# A nanobody against a DUF4176 protein

The target is a DUF4176 domain-containing protein from Lachnospiraceae, possibly a single domain of it. Its binding site combines several loops with strand and helix residues.

Target sequence: MNDNYLKLGSVFMQKTPNTMPLMVVGYLPVHPDTEEMYDYLVVLYPQGWISENSLLMIDHEEVGEVLFGGYFDEKTDEVMSKIQALE

Starting nanobody: QVQLVESGGGLVQAGGSLRLSCAASGFISSIVGVYWYRQAPGKEREWVAAIFLMTDETRYADSVKGRFTISRDNAKNTVYLQMNSLKPEDTAVYYCNVEDTGELYKLTDYWGQGTQVTVSA

All structures and binding effects here come from computation, not experiment. Numbering is sequential along each chain rather than by an antibody scheme. Every mutation is in the nanobody, and each mutant is built on and compared with the baseline, the best design so far.

## CDR3 and its neighbors

The CDR3 mutant Thr101→Gln, Tyr105→Trp underperforms greatly in silico. In the baseline, Thr101 contacts target Asn53, while Tyr105 lies against target His31, Pro32, Leu55 and Met57, pairing its backbone with the latter two. Larger side chains may crowd these spots, but the mutant cannot be placed reliably.

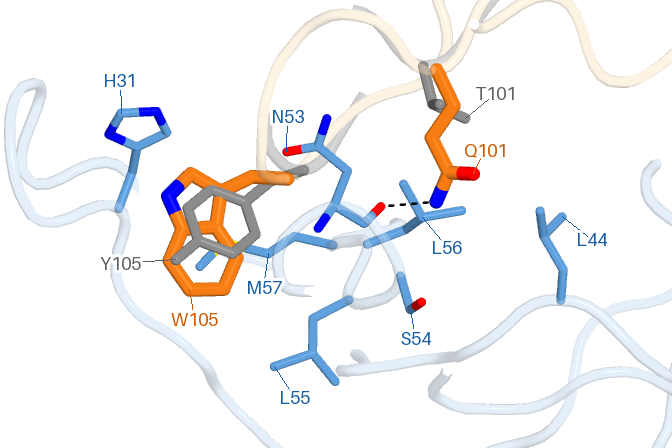
Tyr105→Trp and Thr101→Gln near target His31, Asn53, Leu55 and Met57, with old side chains gray, new ones orange and target residues blue. Only one of the repeated predictions is pictured each time, with dashes for its possible hydrogen bonds; the text follows the consensus of the predictions, so the two can differ.

With Arg59→Ile in CDR2 and Leu104→Ile in CDR3, computed binding goes down sharply. Arg59 only grazes target Met13 and Pro21, and Leu104 rests against target Glu52. The mutant's position is uncertain, and these modest contacts do not explain the loss.

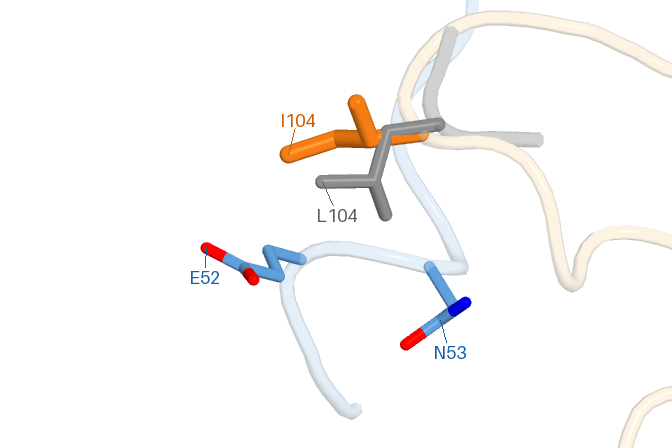
Leu104→Ile beside target Glu52 and Asn53.

Val32→Phe in CDR1 with Tyr105→Trp comes out far behind in the prediction, again without a dependable structure. The baseline's Val32 touches target Met20. Both mutants carrying Trp105 fare badly, which makes that larger ring suspect, though it never appears alone.

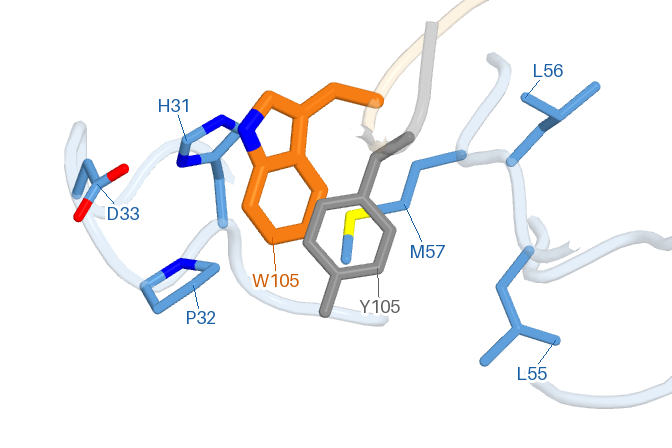
Tyr105→Trp near target His31, Pro32, Leu55 and Met57.

Tyr35→Thr in CDR1 with Arg59→Tyr is predicted to be deleterious. Tyr35 leans on target Thr19, which a short threonine may not reach, but the mutant's placement is too uncertain to tell.

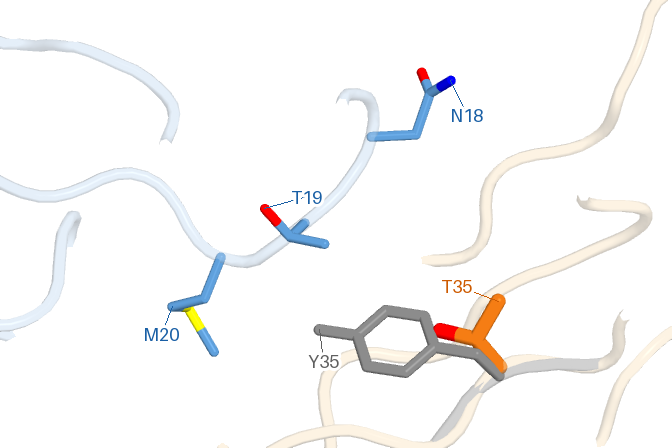
Tyr35→Thr near target Asn18, Thr19 and Met20, with the mutant overlaid on the baseline's pose.

## CDR2 and the middle of CDR3

Met54→Phe in CDR2 with Leu104→Arg outperforms the baseline in silico and replaces it. Phe54 keeps methionine's partners, target Gln47 and Ile50, and may cover them better with its flat ring. Arg104 only brushes target His31 and Glu52, although its positive charge could suit the glutamate. The gain comes despite Tyr105 losing its backbone hydrogen bond with target Leu55, and neither mutation can claim it alone.

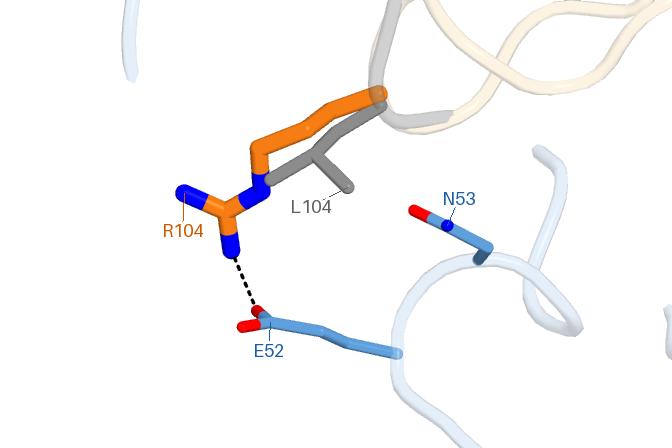
Leu104→Arg beside target Glu52 and Asn53.

Tyr105→Phe with Lys106→Arg is predicted to be about neutral, so the baseline stays. Phe105 keeps all of tyrosine's contacts, suggesting the hydroxyl is dispensable. Where Lys106 skims target Tyr38 and Leu56, Arg106 lies against Tyr38, hydrogen-bonds to the target's Met57 backbone and forms a salt bridge with its Glu62. Extra polar contacts need not pay, perhaps because they displace bound water.

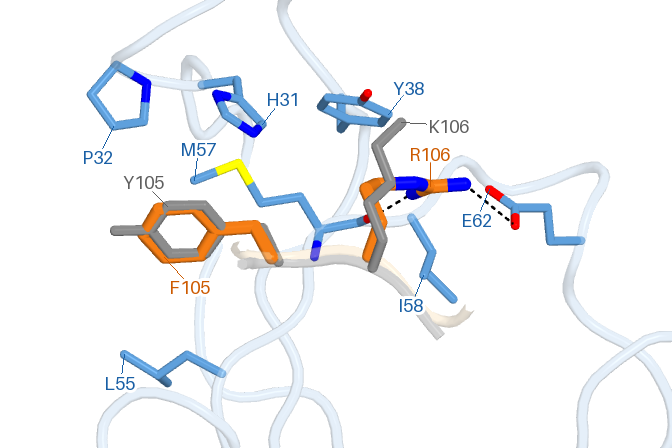
Tyr105→Phe and Lys106→Arg among target His31, Pro32, Tyr38, Met57 and Glu62.

Glu99→Ala with Tyr105→Asn, both in CDR3, is predicted to destabilize the complex severely, and no trustworthy arrangement emerges. In this baseline Glu99 hydrogen-bonds to target Gln14 and the Met20 backbone. Alanine's side chain can do neither, and asparagine gives up the ring at 105, so either loss could be responsible.

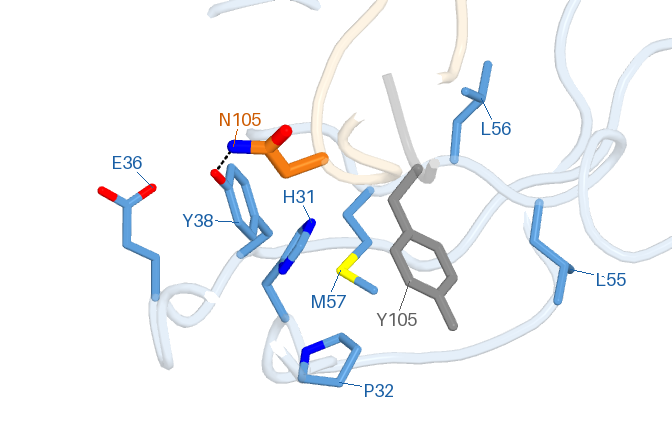
Tyr105→Asn near target His31, Pro32, Leu55 and Met57.

## Around the target's Asn18–Pro21 loop

The mutant Gly33→Phe, Phe52→Pro, Leu107→Ile, spanning all three CDRs, falls far behind in the prediction. It adds bulk where Gly33 just reaches target Met20, removes the ring covering target Thr19 and Met20, and reshapes the side chain touching target Leu56. With no reliable structure, the cause remains open.

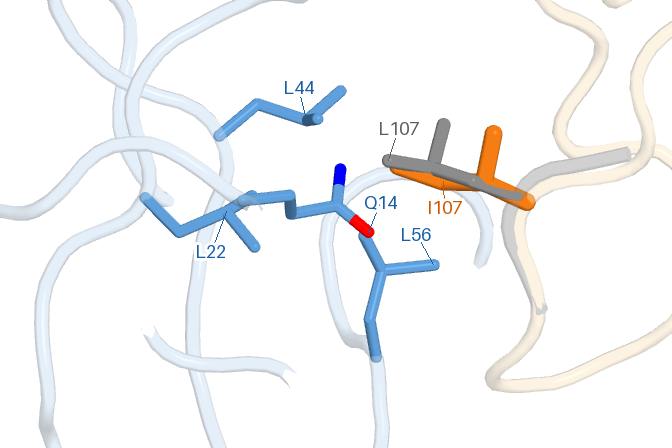
Leu107→Ile near target Gln14, Leu22, Leu44 and Leu56.

Computed binding drops steeply with Val32→Glu, Tyr35→Lys and Thr55→Ala. Glu32 hydrogen-bonds to the target's Met20 backbone, but puts a charge where valine met the nonpolar Met20 and Leu44 side chains. Lys35 trades tyrosine's contact with target Thr19 and bond to the Met20 backbone for a bond to the Asn18 backbone. Ala55 loosens the contact with target Pro46. The nanobody shifts and Glu99 loses both hydrogen bonds, which new contacts from Thr101 and Lys106 apparently cannot offset.

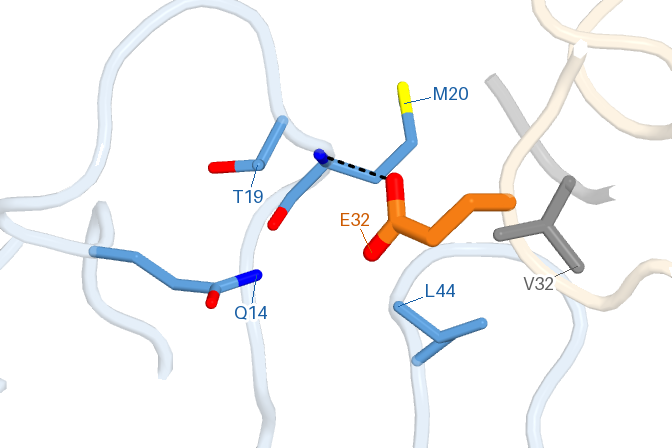
Val32→Glu among target Gln14, Thr19, Met20 and Leu44.

Thr55→Val with the reversion Arg104→Leu underperforms in silico. Val55 still meets target Pro46 and Leu104 settles against target Glu52, but Glu99 loses its bond to the target's Met20 backbone. The result fits a preference for positive charge at 104, without isolating it.

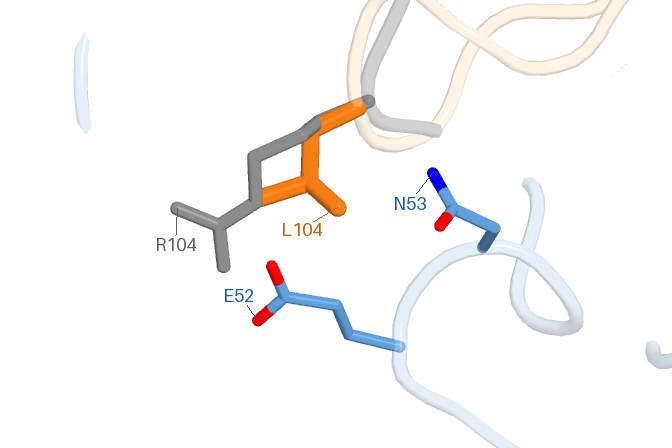
Arg104→Leu beside target Glu52 and Asn53.

Phe52→Tyr with Glu99→Ile is predicted to be strongly deleterious. The ring at 52 moves from target Thr19 and Met20 to Met20 and Pro21, and Ile99 touches target Asn18 in place of glutamate's hydrogen bonds. In the nanobody framework, Tyr37 gains a bond to the Asn18 backbone while Trp47 loses contact with that residue. Losing the polar anchor at 99 is a plausible cause.

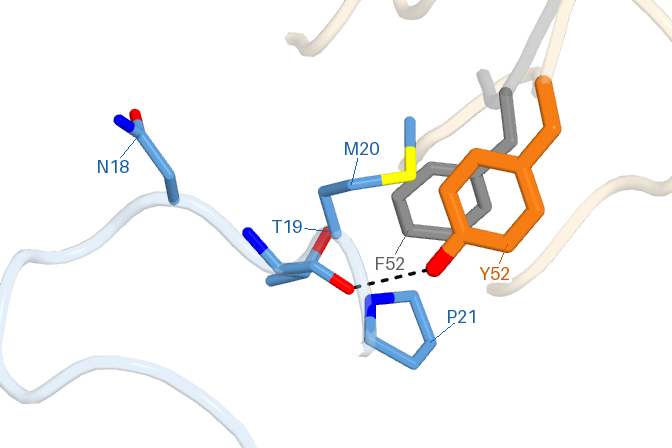
Phe52→Tyr beside target Asn18, Thr19, Met20 and Pro21.

## The nonpolar patch and the loop beside it

Val32→Trp with Leu107→Trp comes out far behind in the prediction and has no well-defined binding mode. The original side chains meet target Met20, Leu44 and Leu56. Tryptophan suits such nonpolar partners chemically, but two may be more than the space allows.

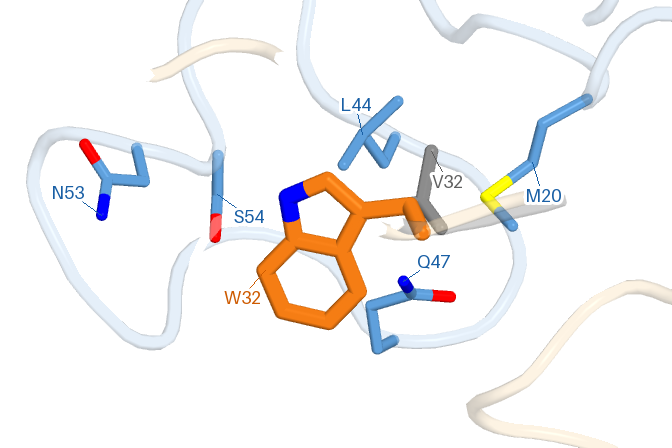
Val32→Trp near target Met20, Leu44 and Gln47.

For Tyr35→Ile, Arg104→Asn and Leu107→Tyr, computed binding goes down by a wide margin. Ile35 touches target Asn18 instead of Thr19 and Met20, and Asn104 makes a backbone hydrogen bond to target His31. Tyr107 keeps target Leu56, adds Thr19 and hydrogen-bonds to Gln14, while Glu99 loses both its bonds, possibly in part through competition for Gln14. Thr101 also leaves target Asn53, and new contacts from nanobody Ser30, Phe52 and Arg59 do not appear to compensate.

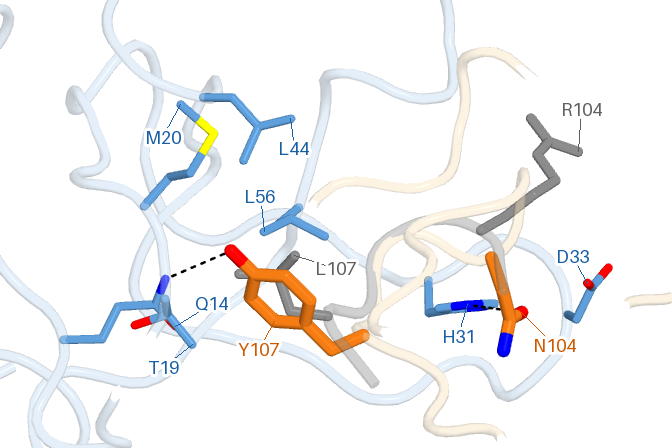
Leu107→Tyr and Arg104→Asn near target Gln14, Thr19, His31 and Leu56.

Phe52→Pro with the reversion Phe54→Met is predicted to destabilize the complex. Met54 retains target Gln47 and Ile50, but Pro52 loses target Thr19 and scarcely reaches Met20. The uncovered loop is the likelier explanation, although methionine may contribute.

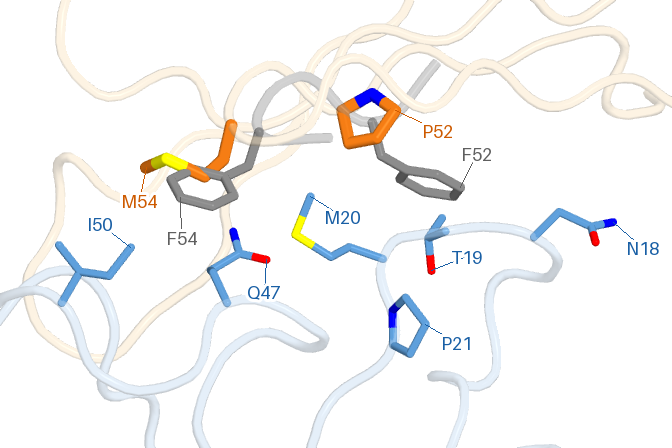
Phe54→Met and Phe52→Pro near target Thr19, Met20, Gln47 and Ile50.

Tyr35→Asn with Thr101→Val also underperforms in silico. Val101 stays against target Asn53, whereas Asn35 gives up tyrosine's hold on target Thr19 and Met20 for a faint contact with Asn18. Glu99 loses its bond to target Gln14 too, suggesting that Tyr35 helps organize this polar network.

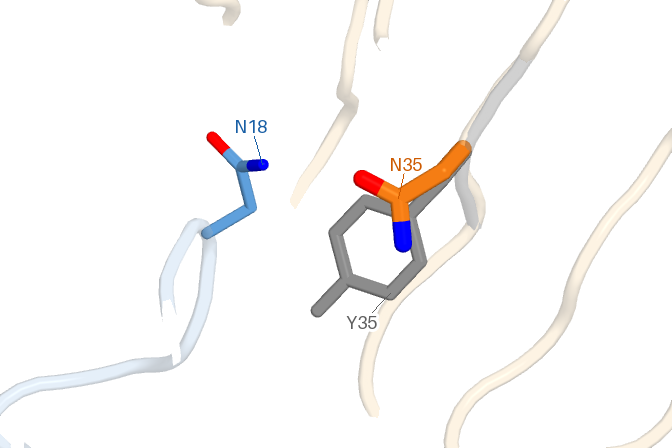
Tyr35→Asn beside target Asn18, with the baseline nanobody overlaid on the mutant's pose.

## The end of CDR3 and the base of CDR2

Tyr105→Phe, Lys106→Arg and Leu107→Phe together are predicted to be beneficial, and this mutant becomes the baseline. Phe105 and Arg106 repeat the contacts they made as a neutral pair, so the gain points to Phe107, at least in their company. Leucine touches only target Leu56, whereas phenylalanine also reaches Gln14, Met20, Leu22 and Leu44. Its ring seems to fill a largely nonpolar hollow, with neither tyrosine's hydroxyl nor tryptophan's bulk. Thr101 also gains a hydrogen bond to the target's Asn53 backbone.

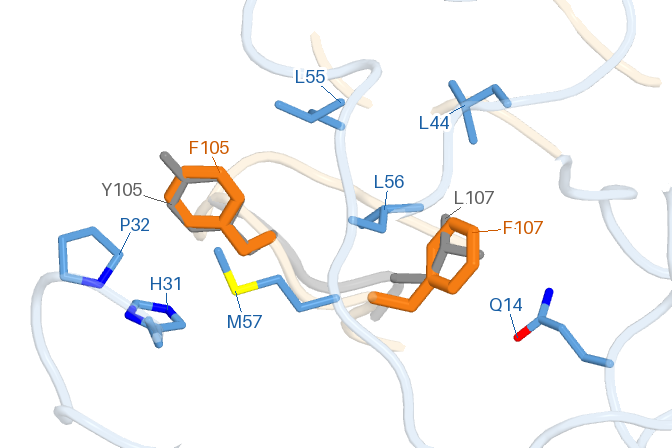
Tyr105→Phe and Leu107→Phe among target Gln14, His31, Pro32, Leu44, Leu56 and Met57.

With Ile28→Thr in CDR1 and Ala50→Ser in CDR2, computed binding goes up, and both are kept. Neither residue at 28 contacts the target consistently. Ala50 merely grazes target Asn18, but Ser50 hydrogen-bonds to its backbone, and nearby Phe52 gains target Pro21. The small added hydroxyl is the likelier contributor, though it is not tested alone.

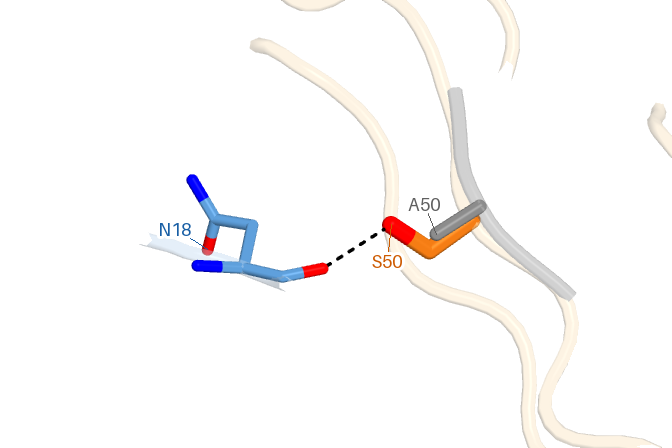
Ala50→Ser beside target Asn18.

## What the target wants

That mutant is the best design overall, far ahead of the start in the prediction and with a confidently modelled interface. It carries Ile28→Thr, Ala50→Ser, Met54→Phe, Leu104→Arg, Tyr105→Phe, Lys106→Arg and Leu107→Phe.

Final nanobody: QVQLVESGGGLVQAGGSLRLSCAASGFTSSIVGVYWYRQAPGKEREWVASIFLFTDETRYADSVKGRFTISRDNAKNTVYLQMNSLKPEDTAVYYCNVEDTGERFRFTDYWGQGTQVTVSA

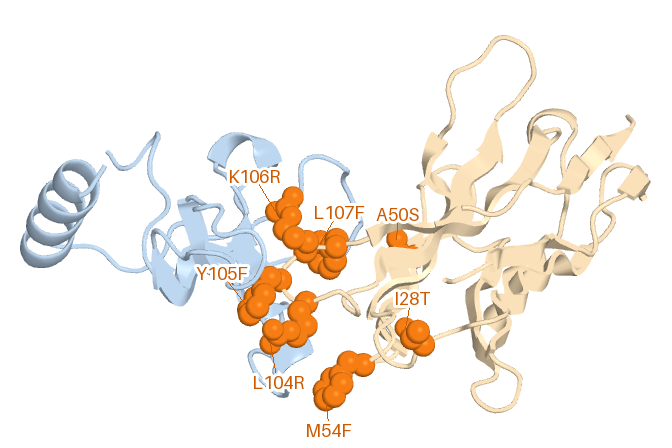
The whole final complex, with the target pale blue, the nanobody pale orange and side chains that differ from the start as orange spheres.

The predictions favor polar partners for the target's Asn18–Pro21 loop backbone: nanobody Ser50 for Asn18, and Tyr35 and Glu99 for Met20, with Glu99 also holding target Gln14. Nanobody Trp47 and Phe52 cover this loop with their rings.

On the nonpolar surfaces, they favor compact Val32 and aromatic Phe107 around target Met20 and Leu44, Phe54 against target Ile50, and Phe or Tyr at 105, whose backbone pairs with target Met57. Threonines at 55 and 101 meet target Pro46 and Asn53. In the final model, Arg104 and Arg106 form salt bridges with target Glu52 and Glu62, though neither shows a benefit in isolation.

The predictions disfavor replacing Tyr35, Phe52 or Glu99, putting bulk or charge at 32, and using tryptophan at 105 or 107. These cautions all rest on combined mutations, so each is less certain than the overall pattern: fill the nonpolar hollow while preserving the hydrogen bonds beside it.